Scientist: The target is a JAB1/MPN/MOV34 metalloenzyme domain-containing protein from Sphingomonadales: MWVMEIEVTSAVLKRLRSEAERAAPEECCGILLGGGNSIADALPAANVAQDPRRHFEVDPQTLVDAHRAARAGGPEVAGYYHSHPMGPAFPSATDRAMASGDGRIWAIIGKDDVTFWRDGEEGFLRLSCRLRER

The starting binder is an antibody Fv: VH: QVQLVQSGGGLVKPGGSLRLSCAASGFTLSNYQMSWIRQAPGKGLEWVSDIFQAGDHIEYADFVKGRLTISRDNVKNSMYLHMNSLRVEDTAVYYCARIGGRRHVWGQGTLVTVSA VL: EIVMTQSPGTLSLSPGETATLSCRASQMLDDYAVAWYQQRRGQAPRLLIYGNTKRATDTPDRFRGSGSGTDFILTISRLEPEDFAVYYCQYEANFRMTFGQGTKLEIK

Where do they meet?

Colleague: Mainly along the target's loop from Pro88 to Ser92, the helix from Ala93 to Met98, and the stretch from Glu122 to Arg126. VL covers much of the loop and helix, while VH reaches Phe90, Arg96, Glu122 and Arg126. Numbering is sequential along each chain. Every structure and effect on binding here is computed, with nothing measured.

Scientist: What's the binding verdict on VL E92Q?

Colleague: Unfavorable: weaker predicted binding. VL Glu92, in CDR-L3, rests against target Ala93 and forms a salt bridge with target Arg96. Glutamine keeps the Ala93 contact but offers Arg96 only a neutral hydrogen bond. The side chains are nearly the same shape, so the charge probably matters. The starting design remains the current lead.

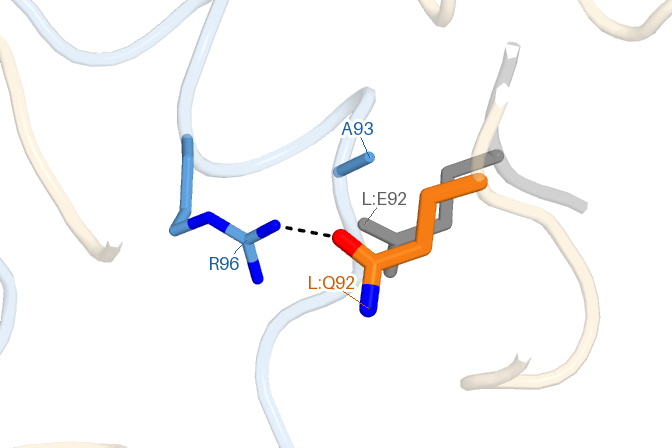
VL E92Q beside target Ala93 and Arg96, with the old side chain gray, the new one orange and target residues blue. Each close-up shows one of several predicted models, with close polar atoms joined by dashes; the description keeps to bonds found in a majority of the models.

Scientist: Is VH Q33T/D56G bad news for binding?

Colleague: Yes, predicted binding suffers badly. In the current lead, VH Gln33 in CDR-H1 hydrogen-bonds to target Arg96, and VH Asp56 in CDR-H2 pairs with target Arg126. The variant cannot be placed reliably on the target, so its contacts are unknown. Threonine is shorter and glycine has no side chain, which could undo both interactions, but neither replacement can be blamed alone.

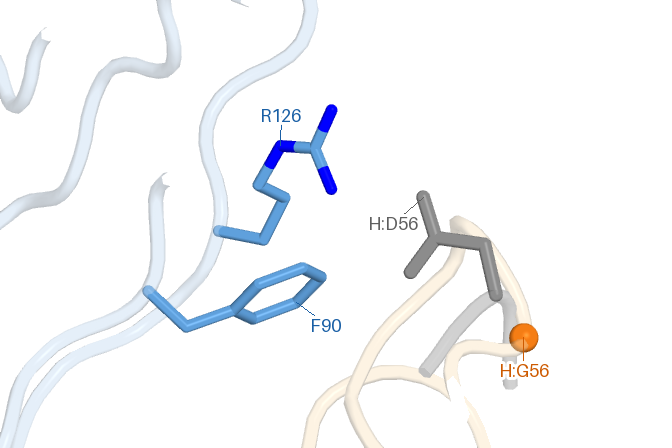
VH D56G with target Phe90 and Arg126.

Scientist: Can VH D56W out-bind the current lead?

Colleague: No, it falls far short in the prediction. Tryptophan lies against target Phe90, but the salt bridge to Arg126 is gone, as is the backbone hydrogen bond from VL Asp31 to target Thr94. A bulky ring seems a poor exchange for that charge pair, and it may also shift how the Fv sits.

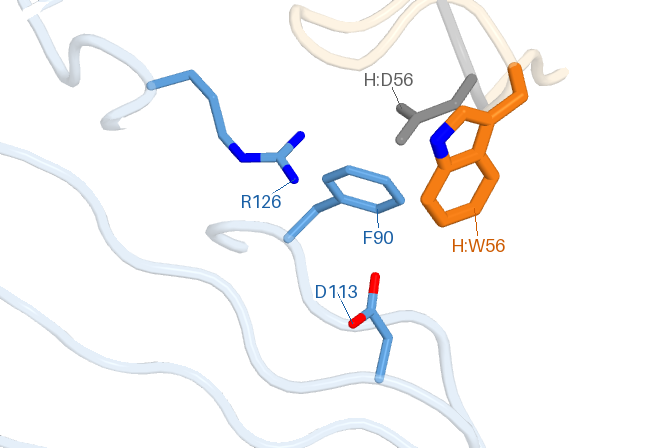
VH D56W with target Phe90, Asp113 and Arg126.

Scientist: Should I expect VH A54D/H57Y to boost binding?

Colleague: No, expect essentially no change. Both positions are in CDR-H2. VH Ala54 only grazes target Arg126, whereas aspartate there contacts target Phe90. Tyrosine at 57 covers target Pro88 and Phe90 as histidine does. Meanwhile, VH Asp56 loses its salt bridge. A gain and a loss might be cancelling, but this trial cannot separate them, and the pair is not kept.

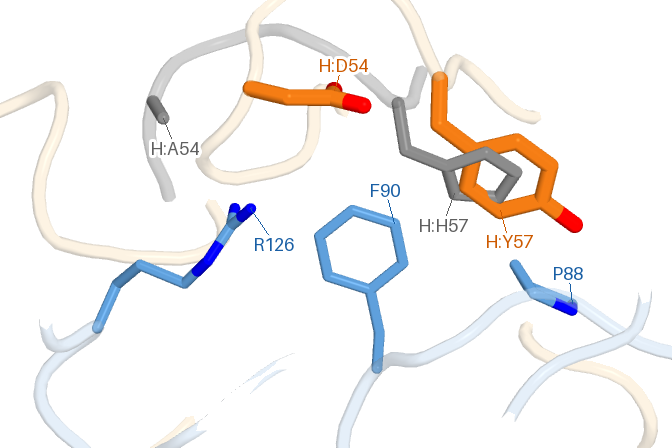
VH A54D/H57Y with target Pro88, Phe90 and Arg126.

Scientist: And the verdict on VH F52Y?

Colleague: Indifferent: no real change is predicted. Either ring at this CDR-H2 position leans on target Phe90, and the added hydroxyl finds no partner on the target. Phenylalanine stays.

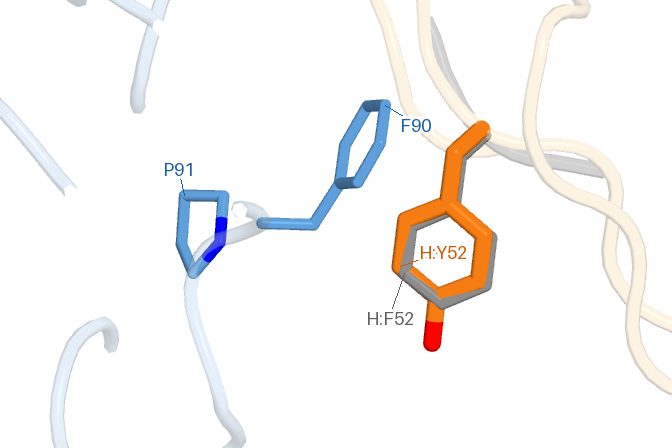
VH F52Y with target Phe90 and Pro91.

Scientist: Does VL F95I hurt binding?

Colleague: Yes, modelled binding suffers. VL Phe95, in CDR-L3, spreads across target Pro88, Phe90, Pro91 and Ser92. Isoleucine reaches only Pro88. Being hydrophobic is apparently not enough here, as the loop seems to suit a broad, flat side chain.

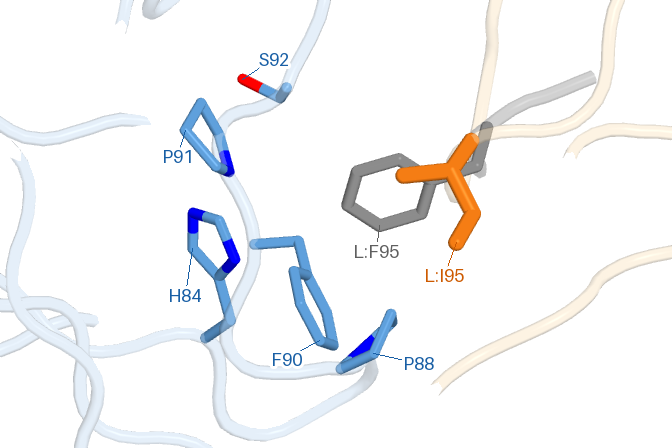
VL F95I with target His84, Pro88, Phe90, Pro91 and Ser92.

Scientist: Can VL F95Y beat the current lead?

Colleague: Yes, it is predicted to. Tyrosine preserves the ring's contacts along that loop and adds hydrogen bonds to target His84 and the backbone of target Phe90. The hydroxyl is the only chemical difference, so those polar partners probably account for the gain. This variant becomes the current lead.

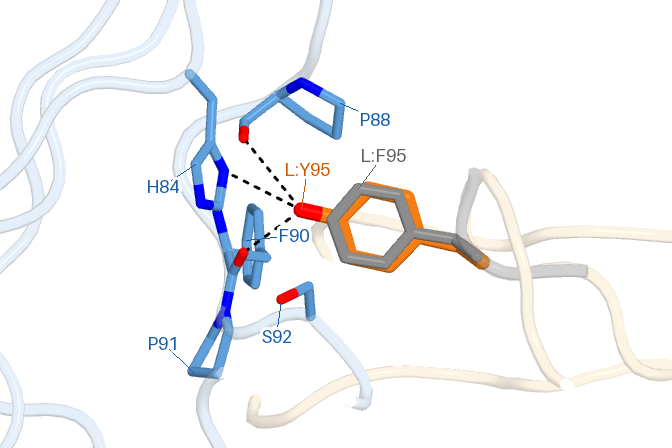
VL F95Y with target His84, Pro88, Phe90, Pro91 and Ser92.

Scientist: Should I expect a boost from VH D56N with VL Y95F?

Colleague: No, expect a decline. VH Asp56 touches target Phe90 and pairs with Arg126 in the current lead, while asparagine holds no lasting contact. Returning VL 95 to phenylalanine keeps the loop covered but removes the hydrogen bonds to target His84 and Phe90. The previous trial suggests that reversal costs something, but the asparagine's own share is unclear.

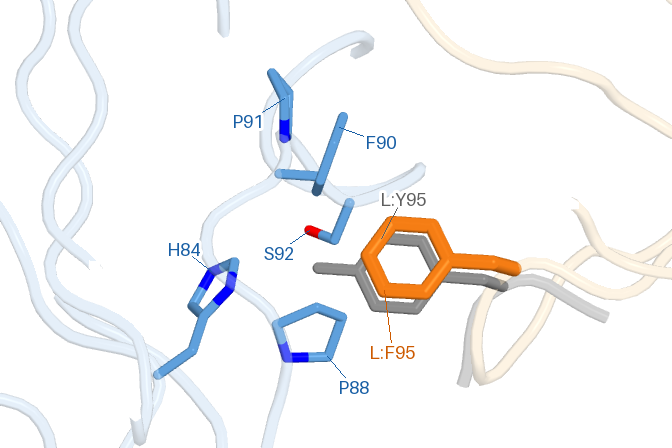
VL Y95F with target His84, Pro88, Phe90, Pro91 and Ser92.

Scientist: What's the verdict on VL Y32L?

Colleague: Favorable: stronger predicted binding. VL Tyr32, in CDR-L1, sits against target Thr94 and Met98. Leucine keeps both and also reaches Ala97, so a compact aliphatic group may fit this helix face better than a ring.

The neighbors adjust too. VL Asp30 exchanges its salt bridge with target Arg54 for a hydrogen bond to Thr94, and VL Asp31 loses its backbone bond to Thr94. VL Glu92 gains a hydrogen bond to the backbone of target Ala93. The benefit may come from this whole rearrangement. Leucine joins the current lead.

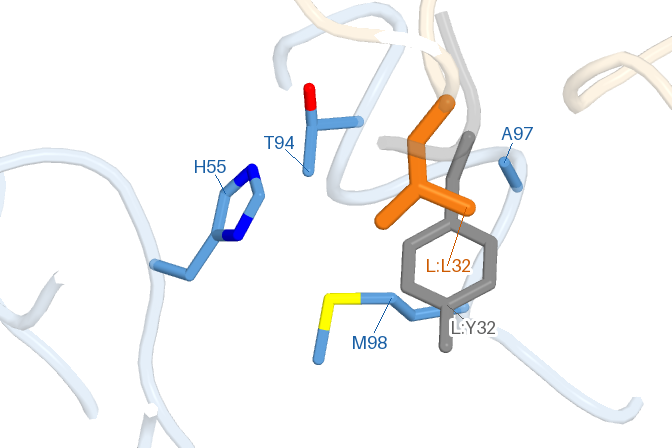
VL Y32L with target His55, Thr94, Ala97 and Met98.

Scientist: Is VH R102K bad news?

Colleague: No, the prediction is neutral. In the current lead, this CDR-H3 arginine hydrogen-bonds to the backbone of target Ser100, and lysine does the same. Either long, positive side chain seems adequate, and arginine stays.

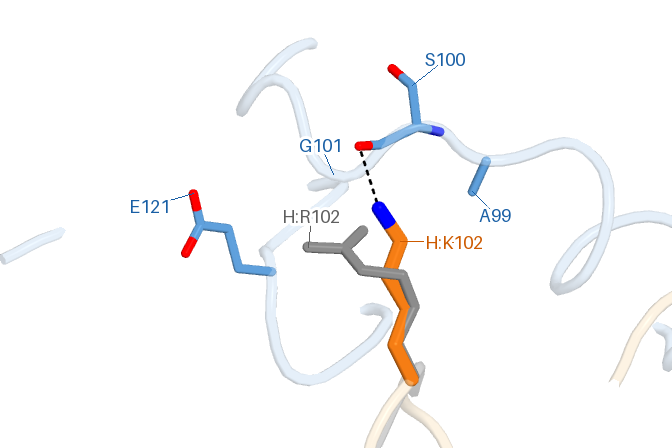
VH R102K with target Ala99, Ser100, Gly101 and Glu121.

Scientist: Can VL G51I outdo the current lead?

Colleague: No, its predicted binding falls far short. VL Gly51, in CDR-L2, has only a glancing contact with target Ala97. Isoleucine presses against Ala97, but VL Leu32 loses both Ala97 and Met98, and VL Lys54 loses its hydrogen bond to the Ala97 backbone. The added bulk probably pushes its neighbors off the helix, so what looks like spare room may be needed for a close approach.

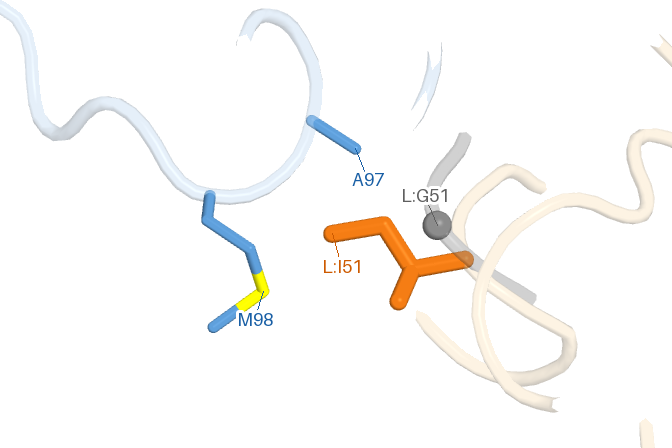
VL G51I with target Ala97 and Met98.

Scientist: Should I expect VH A54G/H57Y to boost binding?

Colleague: Yes, the prediction makes a boost likely. Glycine at 54 just brushes target Arg126, as alanine does, and tyrosine at 57 meets the same Pro88 and Phe90 as histidine. Elsewhere, VH Ile99 in CDR-H3 comes against target Arg96. The local contacts do little to explain the gain, though a larger ring or a more pliable loop could help.

Unlike the earlier A54D/H57Y, this pair preserves the salt bridge from VH Asp56. The current lead has changed since that trial, however, and neither replacement is tested alone. Both are carried forward.

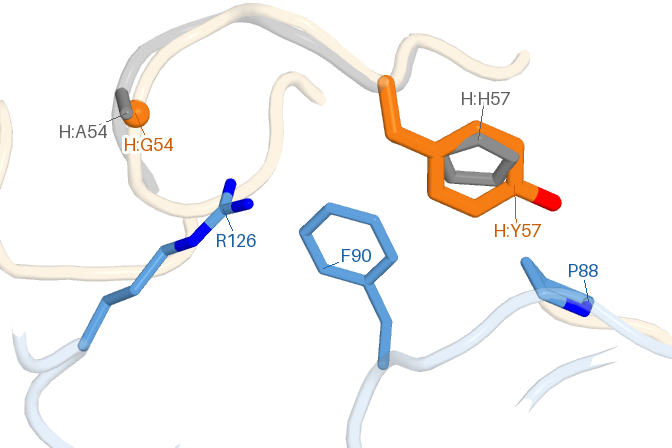
VH A54G/H57Y with target Pro88, Phe90 and Arg126.

Scientist: What's the verdict on VH D56W with VL A33L?

Colleague: Unfavorable: much weaker predicted binding. Tryptophan lies against target Phe90 and Arg126 but cannot form the salt bridge, and VH Gln53 loses its backbone hydrogen bond to Arg126. In CDR-L1, leucine turns alanine's faint contact with target Ala93 and Thr94 into firmer packing, yet VL Asp30 and Leu32 both lose Thr94. D56W is already strongly unfavorable alone in an earlier design, so it may explain much of this. Leucine may add crowding, but its effect is not isolated.

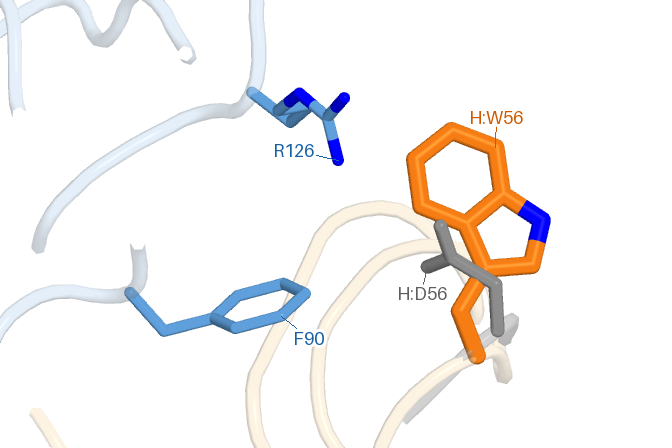
VH D56W with target Phe90 and Arg126.

Scientist: Is VL Y95R bad for binding?

Colleague: Yes, computed binding suffers. Arginine keeps tyrosine's hydrogen bonds to target His84 and the Phe90 backbone, along with the contacts to Pro88 and Ser92. It no longer packs against Phe90, though, and it brings a positive charge. Taken with the phenylalanine and isoleucine results, this suggests the position benefits from both a ring and a polar tip.

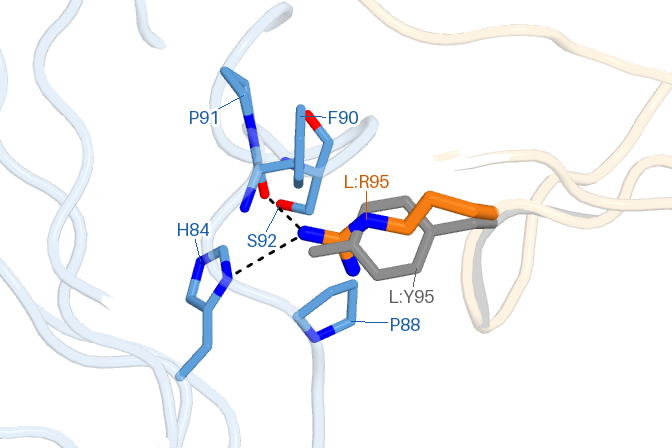
VL Y95R with target His84, Pro88, Phe90, Pro91 and Ser92.

Scientist: Can VH R103Y out-bind the current lead?

Colleague: No, the prediction is about a tie. This CDR-H3 arginine forms a salt bridge with target Glu122, whereas tyrosine simply rests against it. VH Tyr32 loses Glu122, and VH Ile99 loses target Arg96. VL Asp30 gives up target Thr94, regains Arg54 and makes a backbone hydrogen bond to His55, while nearing the like charge of target Asp51.

These shifts may balance out. VH Arg98 also pairs with Glu122, which could make the bridge from 103 dispensable. Arginine stays.

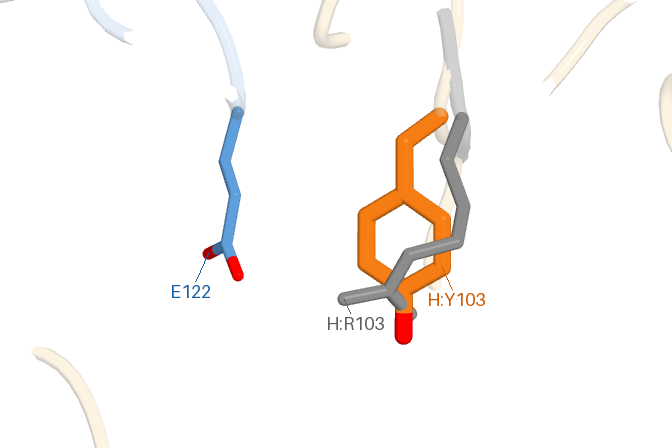
VH R103Y with target Glu122.

Scientist: Should I expect a boost from VH N31Q?

Colleague: No, expect little change. VH Asn31, in CDR-H1, skims target Met4, Phe124, Leu125 and Arg126. The longer glutamine settles against Met4 but adds no hydrogen bond, which apparently earns too little to matter. It is not kept.

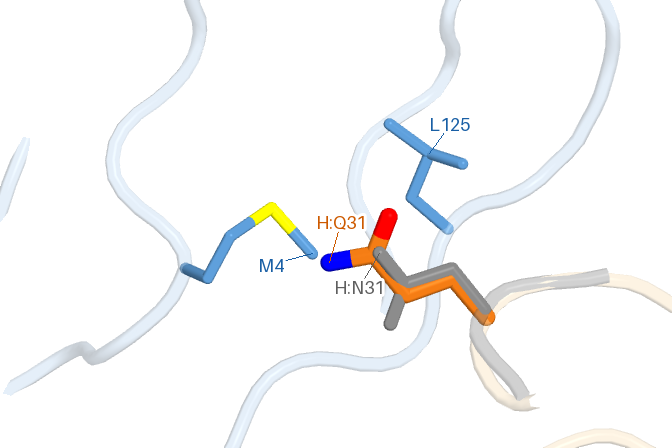
VH N31Q with target Met4 and Leu125.

Scientist: Which design comes out best overall?

Colleague: The one carrying VH A54G/H57Y and VL Y32L/F95Y. Its modelled interface is confident, and its predicted binding is far better than the starting design's.

Its sequence is: VH: QVQLVQSGGGLVKPGGSLRLSCAASGFTLSNYQMSWIRQAPGKGLEWVSDIFQGGDYIEYADFVKGRLTISRDNVKNSMYLHMNSLRVEDTAVYYCARIGGRRHVWGQGTLVTVSA VL: EIVMTQSPGTLSLSPGETATLSCRASQMLDDLAVAWYQQRRGQAPRLLIYGNTKRATDTPDRFRGSGSGTDFILTISRLEPEDFAVYYCQYEANYRMTFGQGTKLEIK

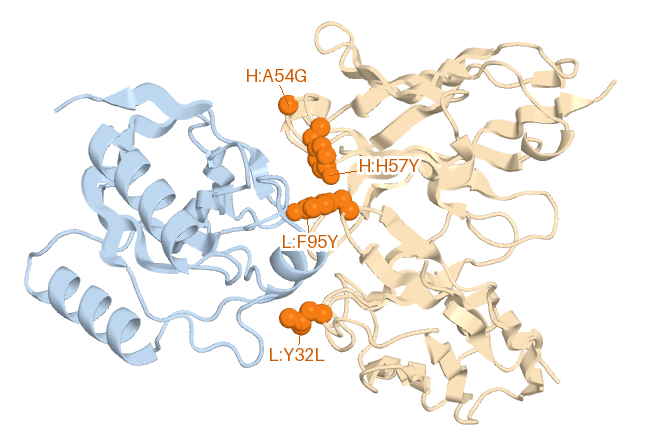
The whole final complex, with the target pale blue, the binder pale orange and side chains that differ from the start as orange spheres.

Scientist: So what does this target want from a binder?

Colleague: The predictions favor acidic side chains facing the target's arginines: VL Glu92 at Arg96 and VH Asp56 at Arg126. They favor aromatic cover around target Pro88 and Phe90, especially tyrosine at VL 95, which also hydrogen-bonds to His84. Phenylalanine or tyrosine serves at VH 52, and VH Tyr57 is favored in combination with Gly54. On the helix face of Thr94, Ala97 and Met98, they prefer leucine at VL 32, with glycine at VL 51 leaving it room.

VH Gln33, Gln53 and Arg98, and VL Tyr50 and Lys54, also support the modelled interface, though none is varied alone. VH 31, 102 and 103 tolerate the replacements tried.

The predictions argue against neutralizing those acidic anchors, removing the ring at VL 95, or adding bulk at VL 51 or VH 56, where a new contact comes at the expense of established ones.